The target was glutaredoxin: MTQNDVMIYSLSTCSHCKSTKRLLNECSVAYDFVDVDLTTGDERKAILDDIKKINPNCTFPTIKINDRVIVGYKEQEIREALGIS

The starting binder was a nanobody, numbered sequentially along its chain: QVQLQESGGGLVQPGGSLRLSCAASGLFYIIKTYGWFRQAPGKEREFVAMIERETGITDYADSVKGRFTISRDNGKNTVYLQMDSLKPEDTAVYYCAANRREYDDTRPEANYHSWGQGTQVTVSS

Computed backbone of the complex, before any changes:
């Protein structure tokens, strides 16, 4: 059984972020996400601080699958990290 | 990972009021819906109320409508349950829960991923 801990840091209007969500939905992969552009104040600061720990450039999407970090919509890298072809 | 901690339970007379609080910590920003559930002795845990974190849209069980009010303060990562006009049948352990995915139905407890330890509310004359 391949249970993955998947997190997407995204922007609500970002096309690559939407592509990532679509890929995961089509593959029936559960994931958590936050649309950072819809947050403000201390919440946004906390999120940005967390992103910078794994992607110092703080670009979107930043995708964490278990311990692996993928920056940008890279379908083959995402599939490999999830253990799907 | 999301952690939830309830507070504010206690003993109150019928017709009284209590305000429950639930503080979220950890990856709190992945929460999509907060829920309150309760479990009376010898009964199954039942839905009480929910609030969508982003939109503030609420829903209530029929048994509490008009008496209970759910609210949230996203700046403090806290959800509240204001319970007014309390009745003996409201006696239960109250649980805070968090749904971190977008589901069509937010009433089933199975759709909630994180749970608090519960706080006892006792309404007795």
């Amino acid at each position: 059984m391949t249970q993955n801990d998947v997190m997407i840091y995204s922007l609500s209007t970002c096309s690559h972020c939407k592509s990532t969500k679509r890929l995961l939905n089509e593959c029936s992969v559960a994931y958590d996400f936050v649309d950072v552009d819809l947050t403000t104040g201390d919440e946004r600061k906390a999120i940005l601080d967390d992103i910078k720990k794994i992607n110092p450039n703080c670009t979107f999407p930043t995708i964490k699958i278990n311990d692996r970090v993928i920056v940008g919509y890279k379908e083959q890298e995402i599939r490999e990290a999830l253990g799907i072809s | 990972q999301v952690q939830l901690q309830e507070s504010g339970g206690g003993l109150v007379q019928p017709g009284g009021s209590l305000r429950l609080s639930c503080a979220a910590s950890g990856l709190f920003y992945i929460i999509k819906t907060y829920g309150w559930f309760r479990q009376a002795p010898g009964k199954e845990r039942e839905f009480v109320a929910m609030i969508e974190r982003e939109t503030g849209i609420t829903d209530y069980a029929d048994s509490v409508k008009g008496r209970f009010t759910i609210s949230r303060d996203n700046g403090k990562n806290t959800v509240y349950l204001q319970m007014d006009s309390l009745k003996p049948e409201d006696t239960a352990v109250y649980y805070c829960a968090a749904n971190r995915r977008e589901y069509d139905d937010t009433r089933p407890e199975a759709n909630y991923h994180s749970w608090g330890q519960g706080t006892q509310v006792t309404v007795s004359s």

Every structure and outcome here came from a prediction model, so each is a plausible guess rather than a measurement.

## Step 1: Positions 29, 53 and 101

The nanobody received phenylalanine in place of Tyr29, isoleucine in place of Arg53 and histidine in place of Arg101, and came out far behind in the prediction. Tyr29 had hydrogen-bonded to the target's Tyr9 and Asp50, while the arginines had formed salt bridges with its Glu43 and Asp32, respectively. The variant had no reliable binding pose, and no single substitution could be blamed.

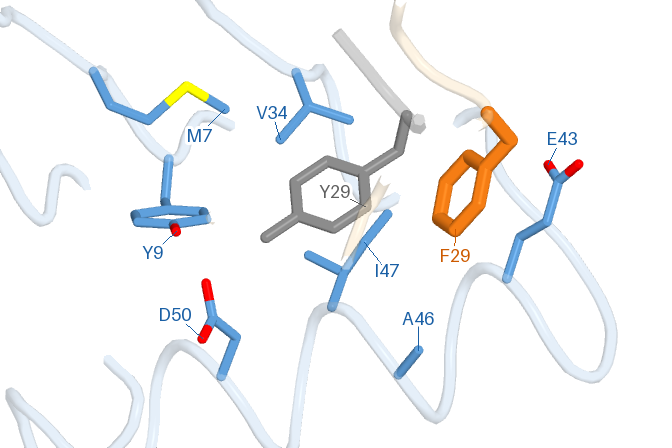
Phenylalanine (orange) in place of Tyr29 (gray), with target residues including Tyr9, Ile47 and Asp50 in blue. In every panel, a dashed line is a polar contact in that particular model; the text follows the consensus of the predictions, so the two can differ.

## Step 2: Position 29

Asparagine in place of Tyr29 was a large predicted loss against the parent, meaning the best design so far. Besides making hydrogen bonds, this CDR1 tyrosine had rested against the target's Met7, Tyr9, Val34, Glu43 and Ile47. The variant could not be placed confidently. Asparagine, though polar, probably lacked the reach and nonpolar surface for that site.

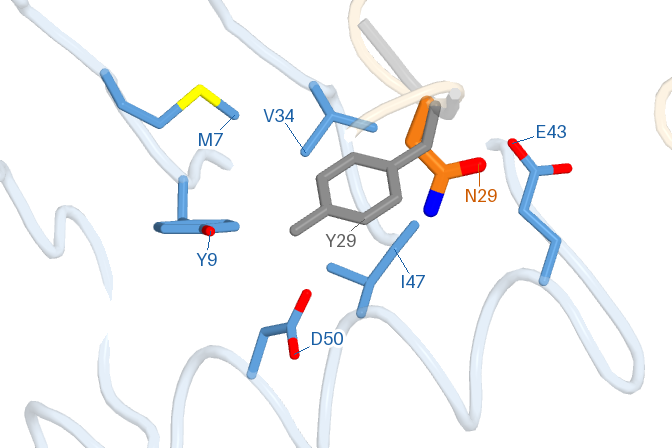
Asparagine in place of Tyr29, overlaid on the parent's pose near target Tyr9, Val34 and Asp50.

## Step 3: Position 53

Glutamate in place of Arg53, in CDR2, was computed to be unfavorable. The arginine had paired with target Glu43, so reversing the charge likely turned attraction into repulsion, although no dependable pose emerged to show it.

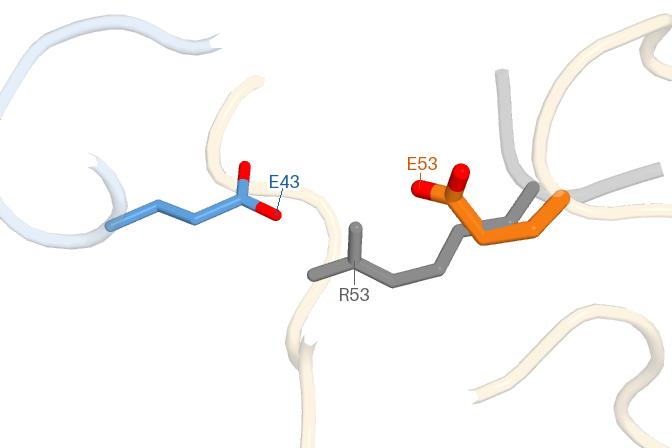
Glutamate in place of Arg53, with target Glu43.

## Step 4: Position 100

With lysine in place of Arg100, the design came out behind in the prediction. This CDR3 arginine had formed a salt bridge with target Asp32. Lysine kept the charge, yet the pose became uncertain, suggesting that arginine's reach or broad, hydrogen-bonding tip also mattered.

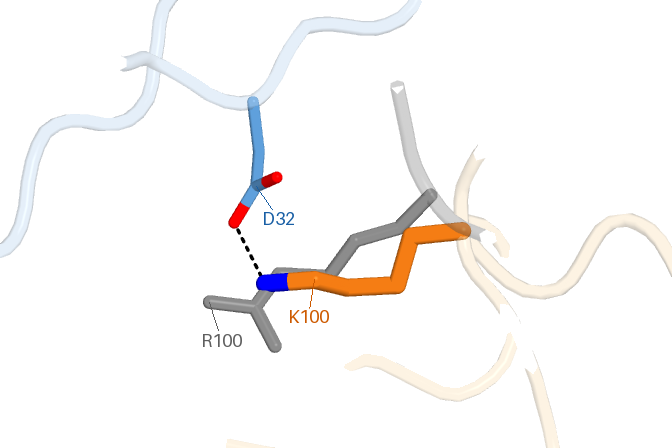
Lysine in place of Arg100, with target Asp32.

## Step 5: Position 53

Lysine in place of Arg53 brought a predicted gain, and this variant became the parent. Both side chains formed a salt bridge with target Glu43, so the contacts did not explain the preference. The same conservative exchange had now gone opposite ways at two positions.

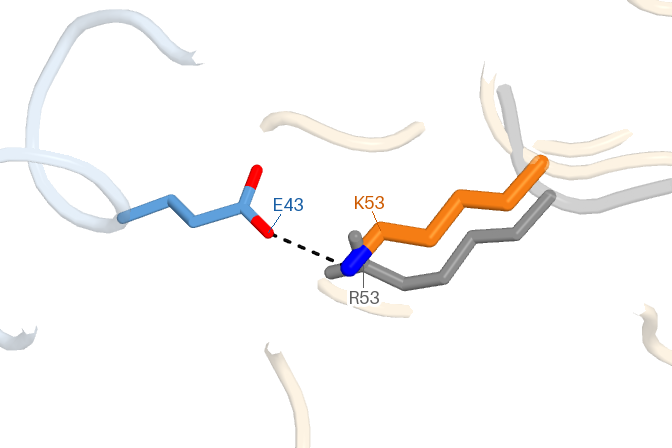
Lysine in place of Arg53, with target Glu43.

## Step 6: Position 101

Proline in place of Arg101 was computed to be strongly unfavorable. The CDR3 arginine had lain against the target's Ala30 and Tyr31, hydrogen-bonded to the Tyr31 backbone and paired with Asp32. Proline touched only target Phe33. The binder's Lys32 also lost its hydrogen bond to the Phe33 backbone, and its Glu102 stopped packing against that residue, so the rigid proline may have disturbed the surrounding fit.

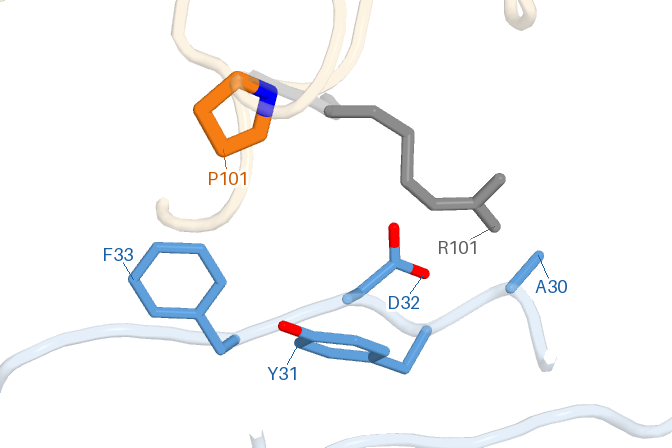
Proline in place of Arg101, with target Ala30, Tyr31, Asp32 and Phe33.

## Step 7: Position 28

Valine in place of Phe28, in CDR1, came out far behind in the prediction. The ring had leaned on target Glu43, whereas valine made no lasting contact, and the binder's Arg101 lost its salt bridge to target Asp32. Some of the cost may therefore have been indirect.

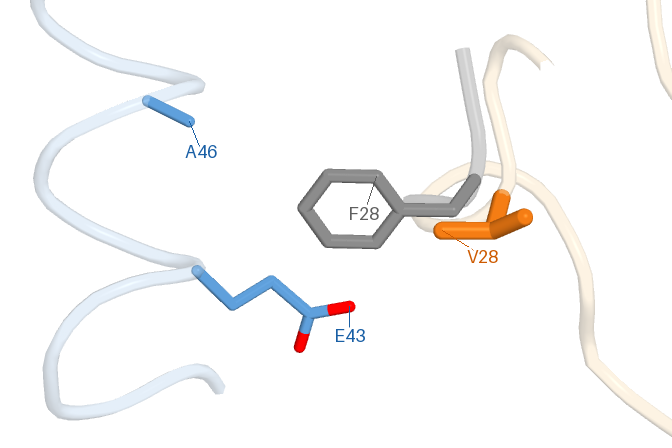
Valine in place of Phe28, with target Glu43 and Ala46.

## Step 8: Position 100

Glutamine in place of Arg100 gave a predicted loss. Packing and a salt bridge with target Asp32 gave way to a hydrogen bond, while the binder's Phe28 picked up contact with target Ala46. A neutral partner apparently served this aspartate less well than arginine had.

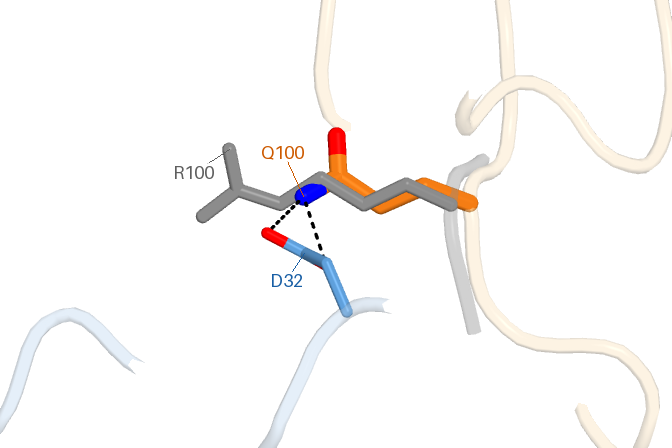
Glutamine in place of Arg100, with target Asp32.

## Step 9: Positions 28, 29 and 102

Together, tryptophan in place of Phe28, arginine in place of Tyr29 and proline in place of Glu102 were computed to be highly unfavorable. The original residues had touched target Glu43, the patch around Tyr9, and Phe33, respectively. No trustworthy pose remained. Losing the binder's tyrosine was a plausible cause, but this step did not isolate it.

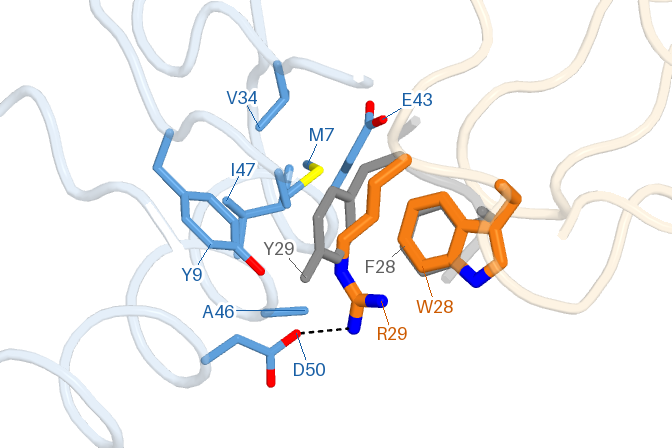
Arginine in place of Tyr29 and tryptophan in place of Phe28, with target Tyr9, Glu43, Ile47 and Asp50.

## Step 10: Position 100

Aspartate in place of Arg100 produced a large predicted loss and left the binding mode unresolved. A short, acidic side chain had replaced a salt-bridge partner of target Asp32. Repulsion could explain why the penalty exceeded those for lysine and glutamine.

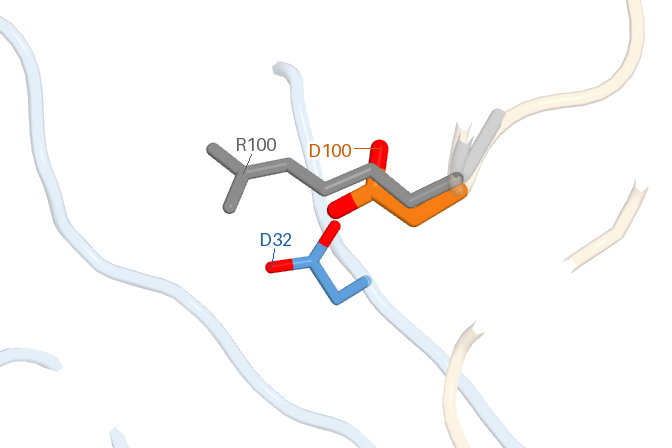
Aspartate in place of Arg100, overlaid on the parent's pose beside target Asp32.

## Step 11: Positions 28, 30 and 101

A variant with tyrosine in place of Phe28, threonine in place of Ile30 and phenylalanine in place of Arg101 came out far behind in the prediction. Phe28 had touched target Glu43, Ile30 had nestled against target Met7 and Asp32, and Arg101 had offered that aspartate a charge that phenylalanine lacked. The new pose was unreliable, and the individual costs could not be separated.

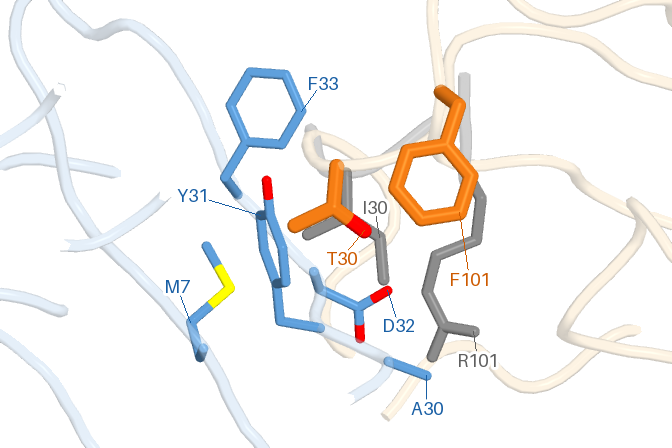
Phenylalanine in place of Arg101 and threonine in place of Ile30, with target Met7, Tyr31 and Asp32.

## Step 12: Positions 28, 33 and 53

Threonine in place of Phe28, alanine in place of Thr33 and arginine in place of Lys53 amounted to a large predicted loss. Position 28 lost contact with target Glu43, position 53 kept its salt bridge there, and binder position 33 had no steady contact before or after. Undoing step 5 probably contributed, though each substitution's share remained unknown.

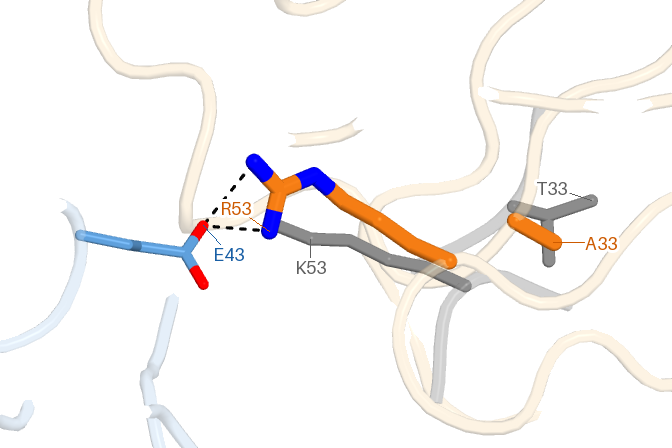
Arginine in place of Lys53 and alanine in place of Thr33, with target Glu43.

## Step 13: Position 29

Phenylalanine in place of Tyr29, this time alone, was computed to be strongly unfavorable. Only a hydroxyl had gone, yet the nanobody could no longer be positioned with confidence. The hydrogen bonds to target Tyr9 and Asp50 seemed to supply something the ring alone could not.

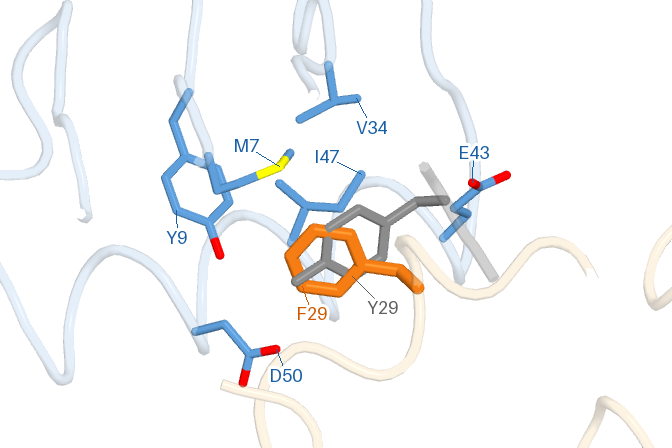
Phenylalanine in place of Tyr29, with target Tyr9, Val34, Ile47 and Asp50.

## Step 14: Position 54

Arginine in place of Glu54 came out ahead in the prediction and was carried forward. This CDR2 glutamate had held a negative charge near target Glu43. Arginine formed a salt bridge there instead, alongside the binder's Lys53, presumably removing a repulsion and adding an attraction at once.

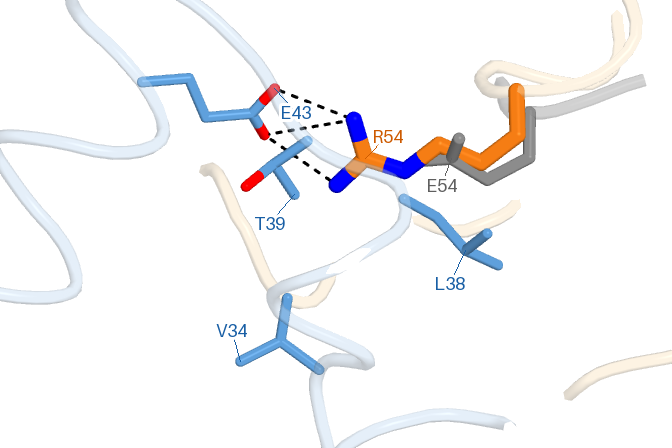
Arginine in place of Glu54, with target Leu38, Thr39 and Glu43.

## Step 15: Position 106

Leucine in place of Thr106, in CDR3, left the prediction essentially unchanged and was not kept. Neither side chain consistently reached the target. The binder's Arg101 gained packing against target Tyr31, without evident benefit.

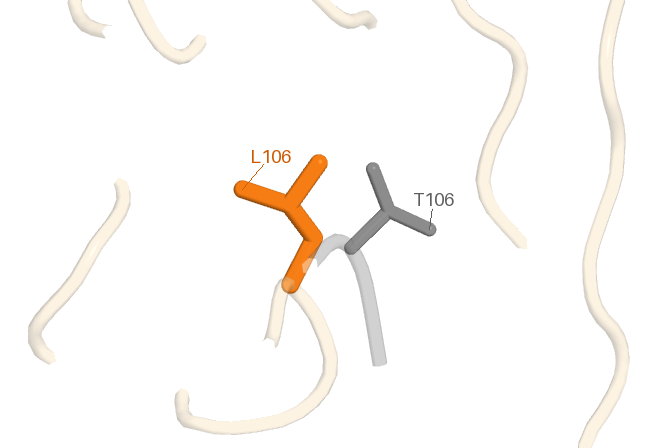
Leucine in place of Thr106, with no target residue close enough to show.

## Step 16: Positions 28, 54 and 102

Combining tyrosine in place of Phe28, glutamate in place of Arg54 and tyrosine in place of Glu102 led to a predicted loss. Tyr28 still lay against target Glu43, and Tyr102 made fuller contact with target Phe33. Position 54, however, gave up its salt bridge and merely grazed target Leu38, which probably outweighed any added packing.

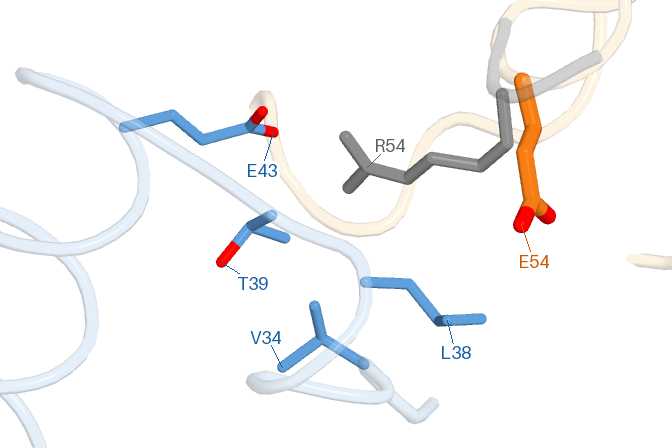
Glutamate in place of Arg54, with target Leu38, Thr39 and Glu43.

## Step 17: Positions 28, 54 and 100

With leucine in place of Phe28, leucine in place of Arg54 and proline in place of Arg100, the design came out far behind in the prediction. None of the new residues held a steady contact, and the pose shifted. The binder's Lys53 and Arg101 lost their salt bridges too, and Arg101 traded its backbone hydrogen bond for packing against target Asn25, Ser28 and Tyr31.

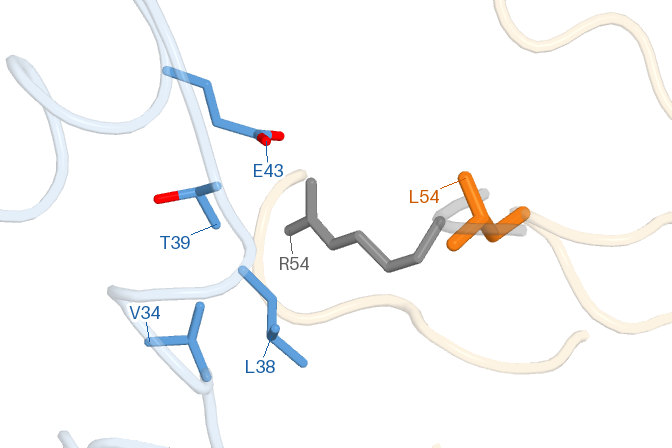
Leucine in place of Arg54, with target Val34, Leu38 and Glu43.

## Step 18: Positions 28, 102 and 105

Threonine in place of Phe28, serine in place of Glu102 and serine in place of Asp105 were jointly computed to be favorable, making this variant the parent. Thr28 had no steady contact, position 102 still only brushed target Phe33, and position 105 remained unengaged.

The new contacts appeared elsewhere. The binder's Tyr103 settled against target Phe33 and hydrogen-bonded to Asp35, while its Arg101 exchanged a hydrogen bond to the backbone of target Tyr31 for packing on that residue. Removing two negative charges may have helped CDR3 approach this acidic surface, but no substitution could be credited alone.

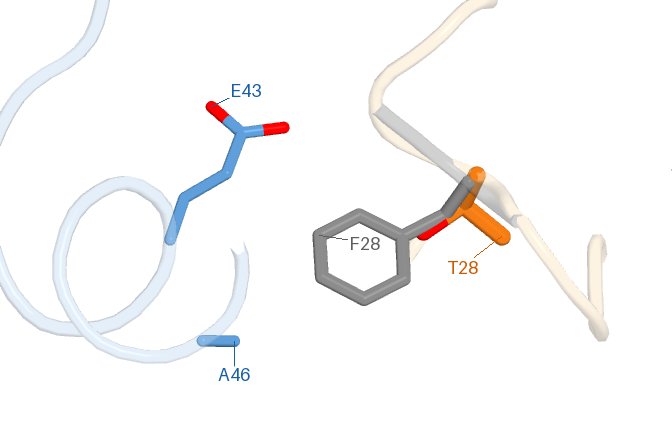
Threonine in place of Phe28, with target Glu43 and Ala46.

## Step 19: Position 29

Methionine in place of Tyr29 resulted in a large predicted loss, with no convincing pose. Although hydrophobic, methionine offered neither the flat ring that had fitted against target Val34 and Ile47 nor the hydroxyl that had engaged target Tyr9 and Asp50.

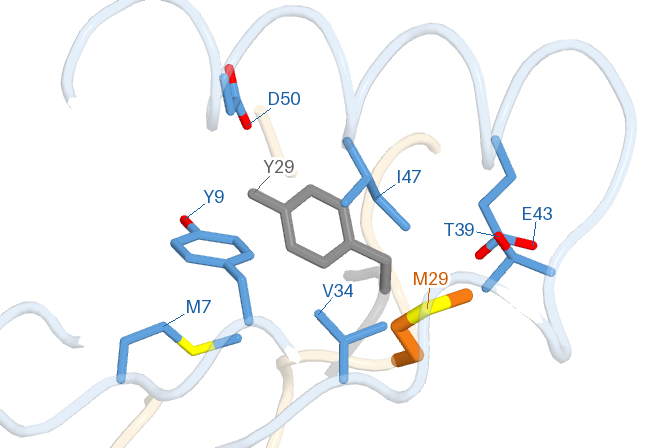
Methionine in place of Tyr29, with target Tyr9, Val34, Ile47 and Asp50.

## The final design

The best design came from step 18: QVQLQESGGGLVQPGGSLRLSCAASGLTYIIKTYGWFRQAPGKEREFVAMIEKRTGITDYADSVKGRFTISRDNGKNTVYLQMDSLKPEDTAVYYCAANRRSYDSTRPEANYHSWGQGTQVTVSS

It carried threonine in place of Phe28, lysine in place of Arg53, arginine in place of Glu54, and serine in place of both Glu102 and Asp105. It came out far ahead of the start in the prediction, with a confidently modelled interface.

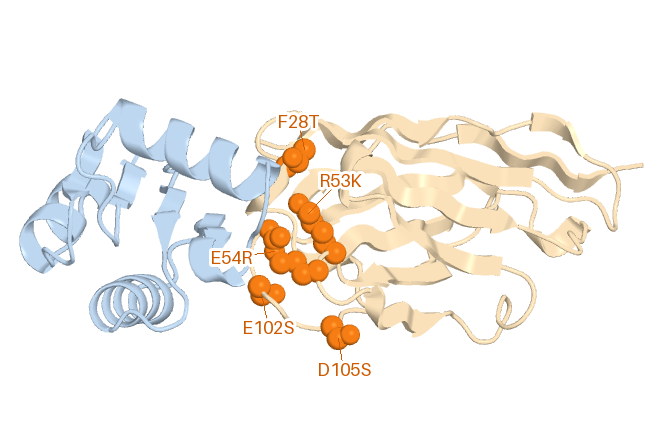
The final complex, with the target pale blue, the binder pale orange and side chains that differ from the start as orange spheres.

So what did the predictions favor against glutaredoxin? The clearest preference was tyrosine at binder position 29, its ring against the patch containing target Val34 and Ile47 and its hydroxyl bonded to Tyr9 and Asp50. Next came positive charge: lysine at 53 and arginine at 54 facing target Glu43, and arginines at 100 and 101 facing target Asp32.

In support, the binder's Ile30 covered target Met7, its Lys32 and Tyr103 engaged target Phe33, and its Tyr103 and Gln1 hydrogen-bonded to target Asp35 and Asp5, respectively. Position 28 depended on context, since threonine appeared there in both a losing and a winning combination.

The predictions argued against replacing Tyr29, even with phenylalanine, exchanging Arg100, even for lysine, putting proline at 101, or pointing acidic side chains at the target's Asp32 and Glu43.